# Editing a nanobody against a Streptomyces DUF4260 protein

A phenylalanine on a loop between helices is the landmark of this site on a DUF4260 family protein from Streptomyces. The binder is a nanobody. Every structure and outcome here comes from computation, not experiment.

Target: MRRRTAWTYRTPWGRTLSATAGLAALYAGVRLGGPRDRLLWTCAVLPDVALLYGAASAPTFDPLPRYAVRPYNVLHSPGVPLVLLGAARAVRSRRPAVAACGWLAHIAVDRAWGYGPRAADGSRL

Starting nanobody: QVQLVESGGGLVQPGGSLRLSCVASGFTFGVIFENWFRQAPGKEREFVAGVNRLVDRTYYADSVKGRFTVSRDDAKNTVYLQMNSLKPEDTGVYYCKREDLFPFDDLWGQGTQVTVSS

Folding the sequences together gives this model.
């Protein structure tokens, strides 16, 4: 079954839009937290902890080991960072928004380079 | 931009040996995997051997264990595949691949043909 968001990482125009979204998210995060904000940059690199977790006992990222597929997909889906944006608005605090910006920037940059969610067997979709 | 160039392929009789080289031009930061894959005609590309630099381990497909050895020369930015006791089923195009955490490093070499035939 094809993913409805596959165009964001499989088409040239979708990848261009993803790149633009990633740069915009990073810019917004820098404006909200500053260029040295540790939360911003932690969340911008944090999703790839799932790749390091997979690399612990594997020869390659493709396919990703089965034990790392769910953590990878959760960390590379926009659901949680979008909840953080909503929470920031609800509690009128910049900190969840800064985190979301870094996290969304990571996801969008991945889509720009053609990377999407992984199938259950760890293969690229 | 990083490029990978394989060399060392050729025609060899069963039981023979070949040494493949994969030279990377350019610098890659944070390389985690340096792998060899092969593809026989009409078949999917399959993992052969590689190095996981994060945990300093080598990996081999069951079909090549004991016959193939991966090594590297970091000064020359080169990865080697020593192939001994070659069999006709080892015939195919051999590719090197490097992987790191950054999404733009899904890079393959052009491939080098290995043919094992009497």
């Amino acid at each position: 079954m094809r993913r409805r968001t596959a165009w964001t990482y499989r088409t040239p125009w979708g990848r261009t839009l993803s790149a633009t979204a990633g740069l915009a998210a990073l810019y917004a995060g820098v404006r909200l937290g500053g260029p040295r904000d540790r939360l911003l940059w932690t969340c911008a690199v944090l999703p790839d902890v799932a790749l390091l977790y997979g690399a612990a006992s594997a020869p390659t990222f493709d396919p990703l080991p089965r034990y790392a597929v769910r953590p990878y997909n959760v960390l590379h889906s926009p659901g949680v960072p979008l909840v953080l944006l909503g929470a920031a608005r609800a509690v009128r605090s910049r900190r969840p928004a800064v985190a979301a910006c870094g996290w969304l920037a990571h996801i969008a940059v991945d889509r720009a380079w053609g990377y999407g969610p992984r199938a259950a067997d760890g293969s690229r979709l | 931009q990083v490029q990978l160039v394989e060399s060392g392929g050729g025609l060899v009789q069963p039981g023979g040996s070949l040494r493949l080289s994969c030279v990377a031009s350019g610098f890659t930061f944070g390389v985690i995997f340096e792998n060899w894959f092969r593809q026989a005609p009409g078949k999917e590309r399959e993992f052969v051997a590689g190095v996981n630099r994060l945990v300093d381990r080598t990996y081999y497909a069951d079909s090549v264990k004991g016959r193939f050895t991966v090594s590297r020369d970091d000064a020359k930015n080169t990865v080697y595949l020593q192939m001994n006791s070659l069999k006709p089923e080892d015939t195919g195009v051999y590719y090197c691949k490097r992987e790191d955490l950054f999404p733009f490093d899904d890079l393959w070499g052009q491939g080098t043909q290995v043919t094992v035939s009497s």

Numbering runs sequentially along each chain, not by an antibody scheme. That phenylalanine, target Phe61, starts out against binder Ile32, Phe33, Glu99 and Leu101. The nanobody's CDR2 loop follows the target from Ala55 to Pro59, while CDR3 reaches target Trp113 and Tyr115. Each step edits the incumbent, the best binder so far.

## Step 1: Phe104→Tyr

Binder Phe104, in CDR3, rests on target Trp113. The Phe104→Tyr variant is predicted to bind about equally, so the starting design stays. Tyrosine keeps the same contact, and its hydroxyl seems to add little here.

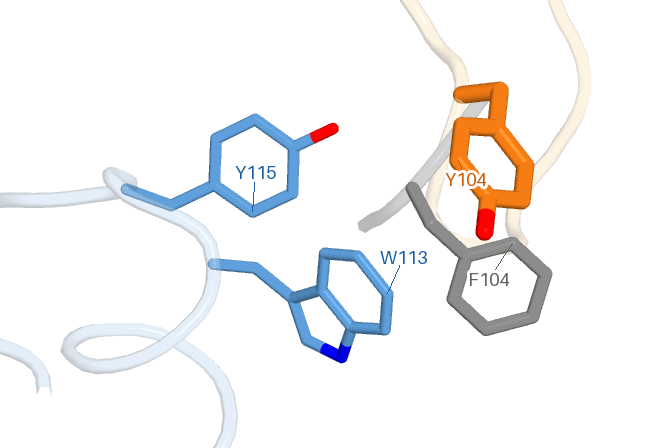
Phe104→Tyr beside target Trp113 and Tyr115, with the old side chain gray, the new one orange and target residues blue. Here and below, any dashes link polar atoms that lie close in one sampled model; the text counts only contacts that most of the models share.

## Step 2: Phe102→Lys

Binder Phe102, also in CDR3, has no stable partner on the target. With Phe102→Lys, the binder is expected to bind more avidly, and this becomes the incumbent. The lysine lies against target Asp48 and Leu51 and forms salt bridges with Asp48 and Asp110. The gain likely comes from meeting an acidic patch with a charge that a phenyl ring cannot supply.

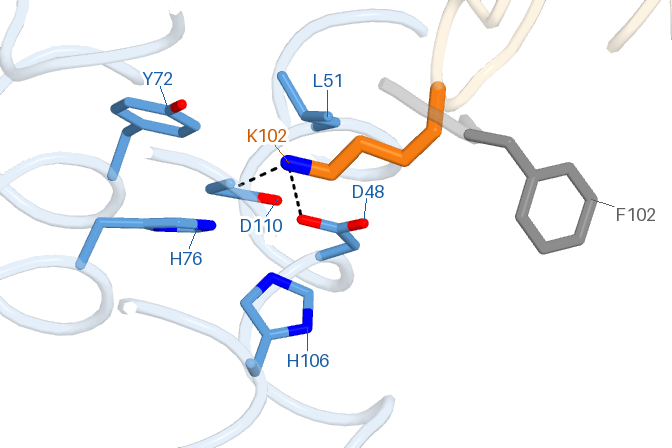
Phe102→Lys among target Asp48, Leu51, His106 and Asp110.

## Step 3: Phe104→Tyr

With the lysine installed, binder Phe104 still leans on target Trp113. Computed affinity after Phe104→Tyr stands roughly level with that of the incumbent, and the edit is dropped. Again, one ring simply stands in for the other.

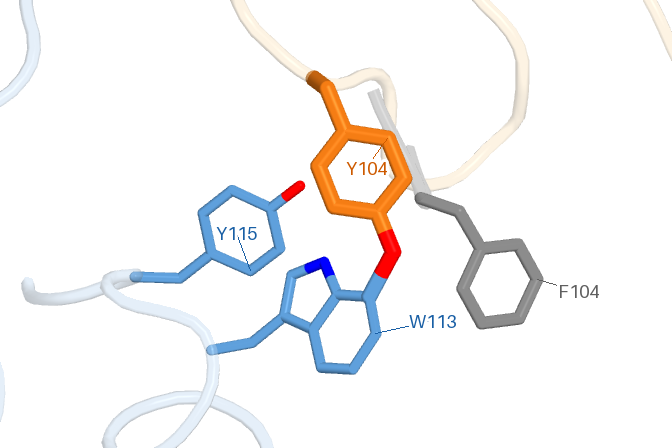
Phe104→Tyr near target Trp113 and Tyr115, with the old binder laid onto the new pose.

## Step 4: Leu54→Phe

Binder Leu54, in CDR2, touches target Leu52 and Ala55. Leu54→Phe has an essentially neutral influence on modelled binding, so leucine stays. The ring keeps those partners and adds target Ala56, suggesting room for more bulk but little reward for it.

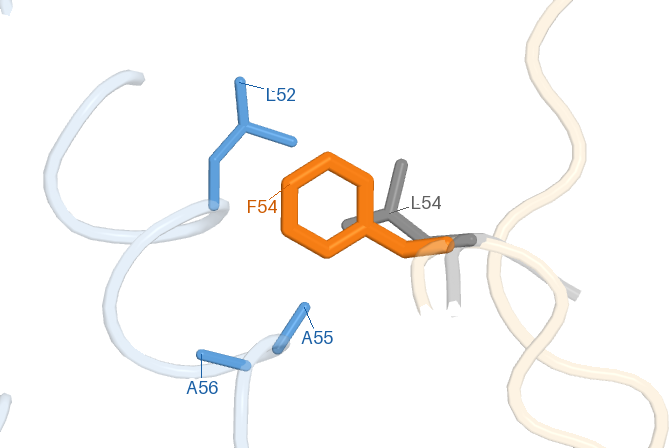
Leu54→Phe against target Leu52, Ala55 and Ala56.

## Step 5: Asp100→Phe and Asp105→Leu

In the binder's CDR3, Asp100 only grazes target Phe61, and Asp105 makes no lasting contact. With Asp100→Phe and Asp105→Leu in place, the binder is predicted to outbind the incumbent by a wide margin, and both edits carry forward.

Neither new side chain engages the target any more than the old, but their neighbors shift. Binder Leu101 gains target Asp48, and binder Phe104 gains target Tyr115. Binder Lys102 keeps its salt bridges but loses its packing, and binder Pro103 loses a backbone hydrogen bond to Tyr115. These contacts do not explain so large a gain. Shedding negative charge near an acidic patch may help, as may reshaping the loop, and neither edit can be credited alone.

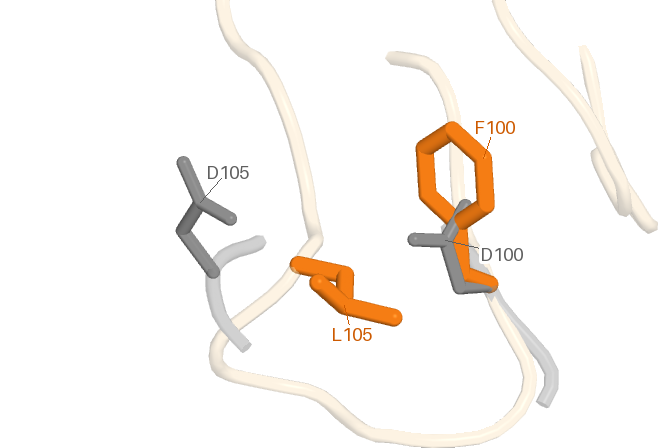
Asp100→Phe and Asp105→Leu, with no target residue close enough to draw.

## Step 6: Val55→Tyr and Pro103→Trp

Binder Val55, in CDR2, touches target Ala56, while binder Pro103 sits against target Tyr115 and Arg124. The variant with Val55→Tyr and Pro103→Trp is predicted to bind worse and is set aside.

The tyrosine meets target Ala55 and Ala56 and hydrogen-bonds to the Leu52 backbone. The tryptophan contacts target His106, Val109, Trp113 and Tyr115 and hydrogen-bonds to Asp110. Meanwhile binder Leu54 loses Ala55, and binder Leu101 trades Asp48 and Leu52 for Phe61. The added bulk may unsettle packing that already suits the site.

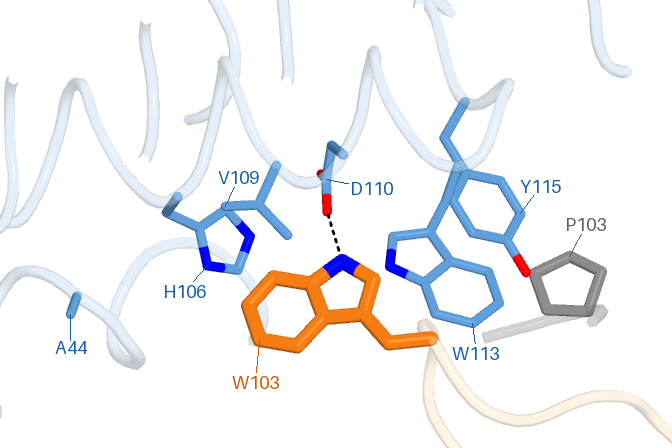
Pro103→Trp among target His106, Val109, Asp110, Trp113 and Tyr115, with the old binder laid onto the new pose.

## Step 7: Phe33→Met and Lys102→His

Binder Phe33, in CDR1, nestles among target Ala55, Ala58, Pro59, Thr60 and Phe61, and binder Lys102 pairs with target Asp48 and Asp110. With Phe33→Met and Lys102→His, the binder is expected to bind far less avidly, so the incumbent holds. Methionine misses Ala58, and histidine, mostly uncharged at neutral pH, merely brushes Asp48. Lost salt bridges and looser packing could both contribute.

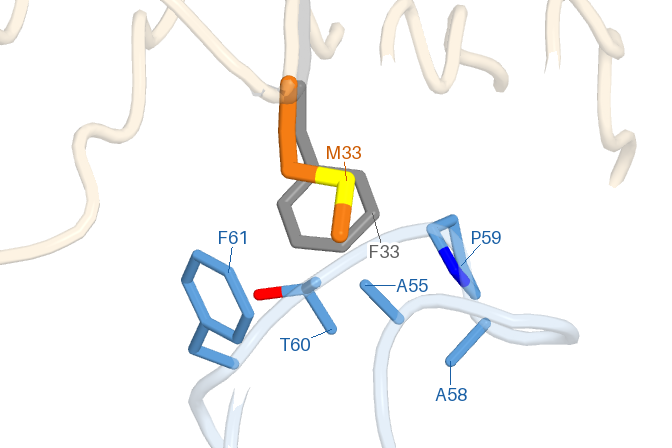
Phe33→Met beside target Ala55, Ala58, Pro59, Thr60 and Phe61.

## Step 8: Phe33→Arg

Now binder Phe33 alone changes, in its cradle between target Ala55 and Phe61. Predicted affinity after Phe33→Arg falls far below that of the incumbent, which stays. The complex cannot be modelled reliably, so there are no new contacts to read. Presumably a charged side chain is ill suited to this largely nonpolar niche.

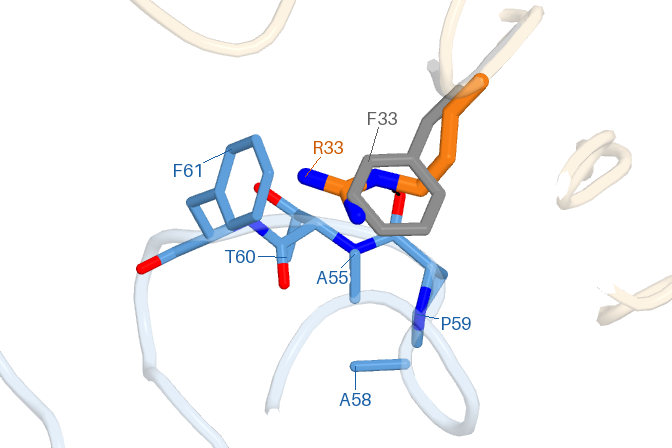
Phe33→Arg with target Ala55, Ala58, Pro59, Thr60 and Phe61.

## Step 9: Phe104→Tyr

Binder Phe104 now touches both target Trp113 and Tyr115, with a backbone hydrogen bond to the latter. In this setting, Phe104→Tyr favors modelled binding and joins the incumbent. Tyrosine keeps both packing partners but not the hydrogen bond, so the contacts do not account for the gain. The same edit is neutral in steps 1 and 3, which suggests that the changes at binder positions 100 and 105 alter how the ring is presented.

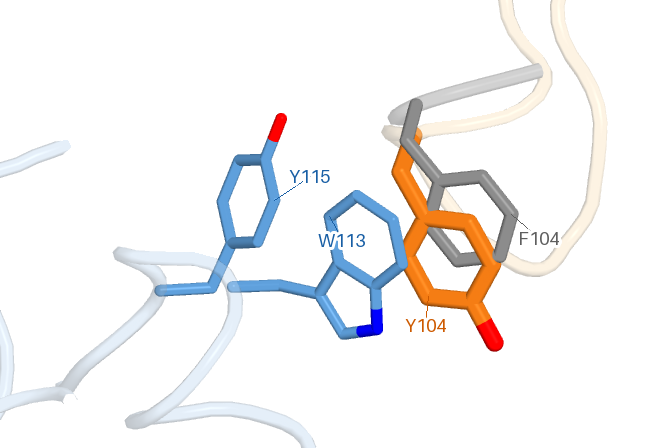
Phe104→Tyr against target Trp113 and Tyr115.

## Step 10: Glu99→Asn

Binder Glu99, in CDR3, lies against target Thr60 and hydrogen-bonds to it and to the Phe61 backbone. With Glu99→Asn in place, the binder is predicted to underperform the incumbent, so glutamate stays. Asparagine loses those bonds and just skims Phe61, probably because it is too short to reach the loop's donors.

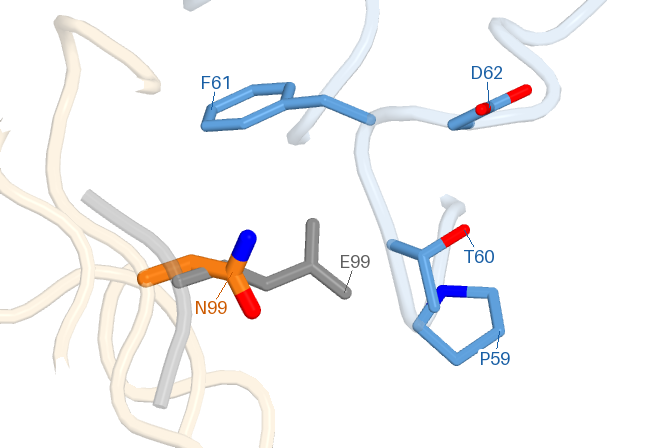
Glu99→Asn beside target Pro59, Thr60, Phe61 and Asp62.

## Step 11: Tyr104→His

Binder Tyr104 rests against target Trp113 and Tyr115. The Tyr104→His variant binds worse in the prediction and is not kept. Histidine retains both partners and even adds hydrogen bonding to Tyr115. This aromatic patch seems to value a larger, less polar ring above extra hydrogen bonds.

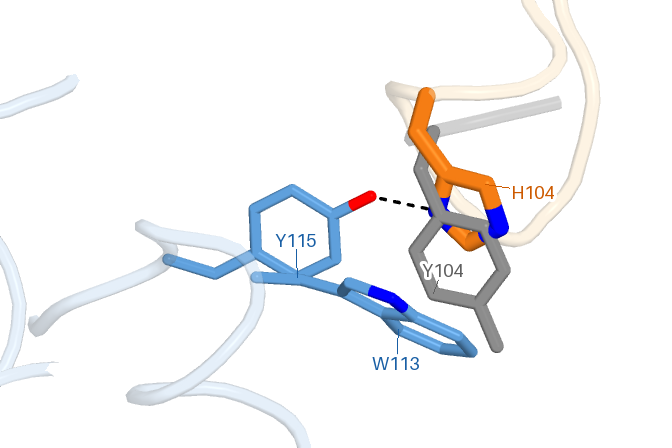
Tyr104→His beside target Trp113 and Tyr115.

## Step 12: Lys102→Pro

Binder Lys102 bridges target Asp48 and Asp110. With Lys102→Pro, the binder is expected to hold the target less avidly, and lysine is retained. Proline finds no stable contact, and neighboring binder Pro103 shifts its packing from target Tyr115 and Arg124 to Leu51 and Phe61. Losing the charge is the likely cost, though a stiffer backbone may add to it.

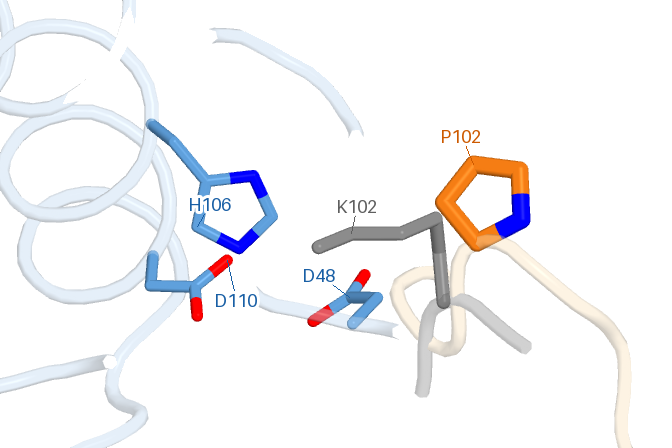
Lys102→Pro near target Asp48, His106 and Asp110.

## Step 13: Leu101→Phe

Binder Leu101 fits against a target helix at Asp48, Leu51 and Leu52. Computed affinity after Leu101→Phe stands below that of the incumbent, so leucine remains. The ring keeps the target leucines but exchanges Asp48 for Phe61. Both side chains are hydrophobic, so size or shape probably makes the difference.

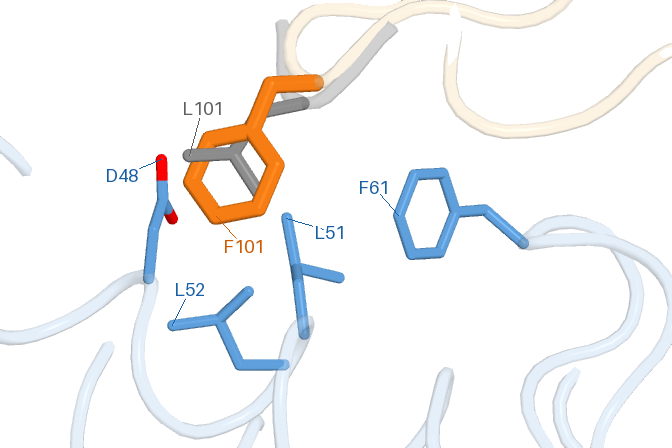
Leu101→Phe among target Asp48, Leu51, Leu52 and Phe61.

## Step 14: Ile32→Phe and Glu99→Asn

Binder Ile32, in CDR1, touches target Phe61, while binder Glu99 hydrogen-bonds to target Thr60 and the Phe61 backbone. Together, Ile32→Phe and Glu99→Asn strongly disfavor predicted binding, and both are dropped. The new ring reaches target Leu52 as well as Phe61, but asparagine scarcely meets Thr60, and binder Tyr59 loses target Ser57. The setback exceeds that in step 10, hinting that the larger residue 32 adds a cost in this combination.

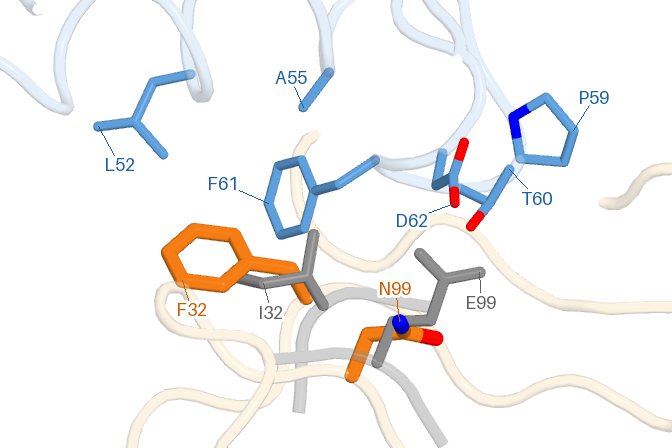
Ile32→Phe and Glu99→Asn with target Leu52, Ala55 and Pro59 through Asp62.

## Step 15: Tyr59→Phe and Leu101→His

Binder Tyr59, in CDR2, covers target Ser57, Ala58 and Pro59, and binder Leu101 meets target Asp48, Leu51 and Leu52. With Tyr59→Phe and Leu101→His in place, the modelled binder falls short of the incumbent, which stays. Phenylalanine preserves the tyrosine's contacts, whereas histidine keeps only Asp48. That points toward lost hydrophobic packing at 101, though neither edit is tested alone.

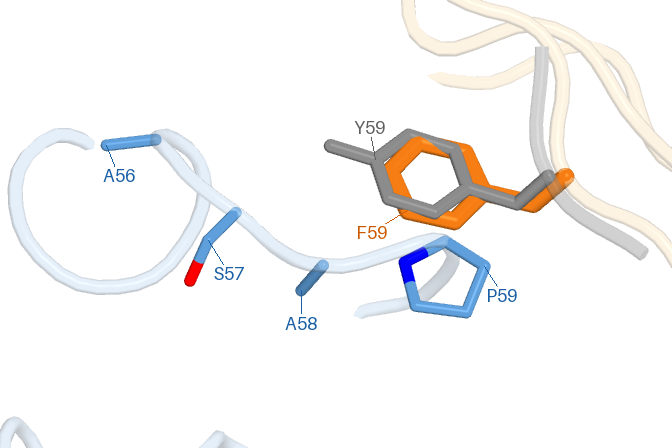
Tyr59→Phe along target Ala56, Ser57, Ala58 and Pro59.

## Step 16: Leu101→Asn

Binder Leu101, against target Asp48, Leu51 and Leu52, gives way to a polar residue of similar size. The Leu101→Asn variant is predicted to bind worse and is discarded. Asparagine hydrogen-bonds to Asp48, and binder Lys102 gains a hydrogen bond to target His106. These apparently cannot repay the lost packing against the target leucines.

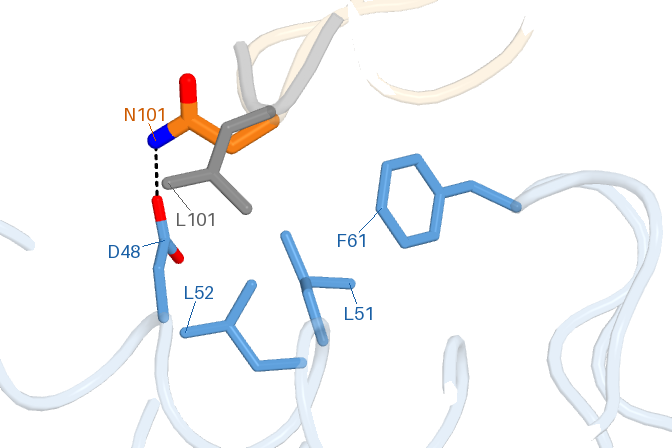
Leu101→Asn among target Asp48, Leu51, Leu52 and Phe61.

## Step 17: Phe33→Leu and Tyr104→Asn

Binder Phe33 contacts target Ala55 and the loop from Ala58 to Phe61, while binder Tyr104 meets target Trp113 and Tyr115. With Phe33→Leu and Tyr104→Asn, the binder is expected to bind much less avidly, and neither edit is kept. No trustworthy arrangement of the complex emerges. Removing rings from separate patches plausibly weakens both, but the cost cannot be apportioned.

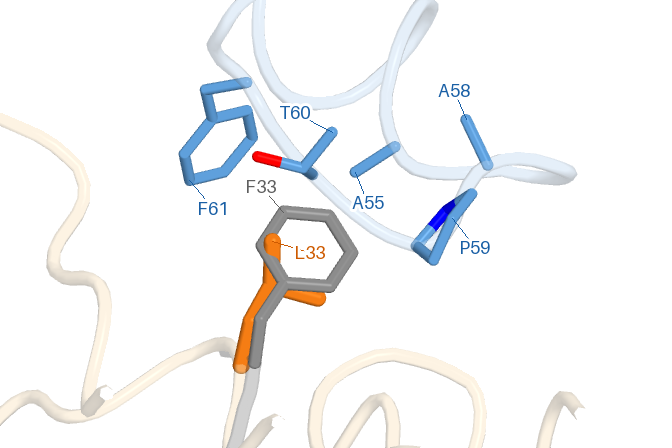
Phe33→Leu with target Ala55, Ala58, Pro59, Thr60 and Phe61.

## Step 18: Asn52→Met and Tyr104→Ile

Binder Asn52, in CDR2, hydrogen-bonds to the target backbone at Ala55 and Ala58, and binder Tyr104 lies on target Trp113 and Tyr115. Predicted affinity after Asn52→Met and Tyr104→Ile stands far below that of the incumbent, which is retained.

Methionine touches Ala55 but cannot replace the amide's hydrogen bonds. Isoleucine packs only against Trp113, though it has a backbone hydrogen bond to Tyr115. Binder Arg57 and Tyr59 find new bonds to the target backbone, while binder Val55 loses target Ala56. A reseated CDR2 and the missing ring may both matter.

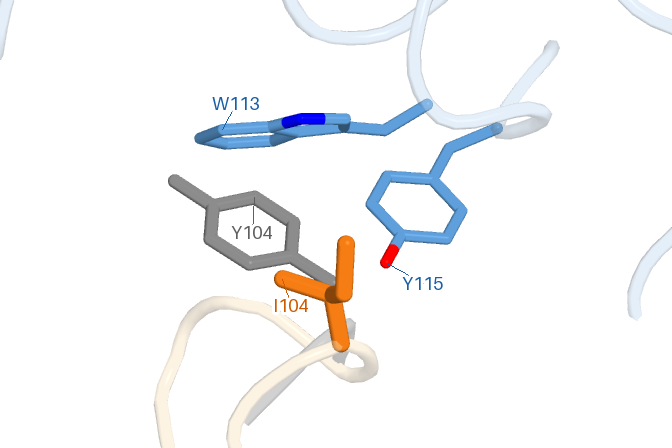
Tyr104→Ile beside target Trp113 and Tyr115.

## The final design and what the target wants

The best design is the incumbent from step 9, carrying Asp100→Phe, Phe102→Lys, Phe104→Tyr and Asp105→Leu. It is predicted to bind far better than the starting nanobody, and its interface is modelled with confidence.

Final nanobody: QVQLVESGGGLVQPGGSLRLSCVASGFTFGVIFENWFRQAPGKEREFVAGVNRLVDRTYYADSVKGRFTVSRDDAKNTVYLQMNSLKPEDTGVYYCKREFLKPYLDLWGQGTQVTVSS

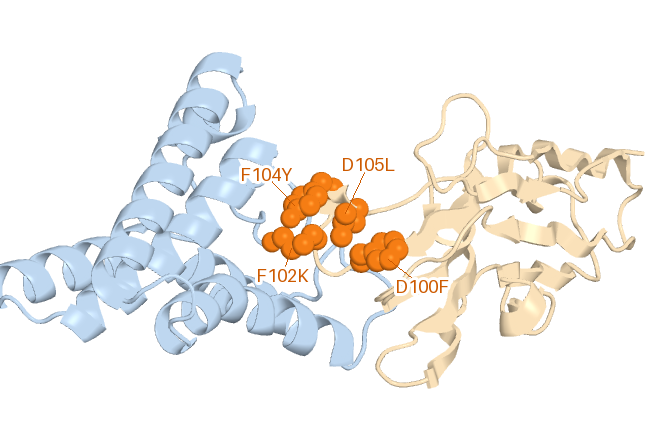
The whole final complex, with the target pale blue, the binder pale orange and side chains that differ from the start as orange spheres.

Around the target's Phe61 loop, the predictions favor a phenyl ring at binder position 33 and a glutamate at 99 long enough to hydrogen-bond to the loop. Binder Asn35 and Asn52 also hold the target backbone, with Ile32, Phe47 and Tyr59 packing nearby, although none of these is edited alone.

Elsewhere, they favor a medium-sized aliphatic residue at binder 101 against target Leu51 and Leu52, and a lysine at 102 between target Asp48 and Asp110. They prefer hydrophobic residues to the aspartates at binder 100 and 105, judged as a pair. With that pair replaced, tyrosine is the best residue tried at 104, against target Trp113 and Tyr115.

The predictions argue against arginine at binder 33, a shorter side chain at 99, polar or bulkier residues at 101, loss of the charge at 102, a small polar ring at 104, and large aromatics at 55 and 103 together. New hydrogen bonds do not appear to pay here when they come at the expense of well-fitted nonpolar packing.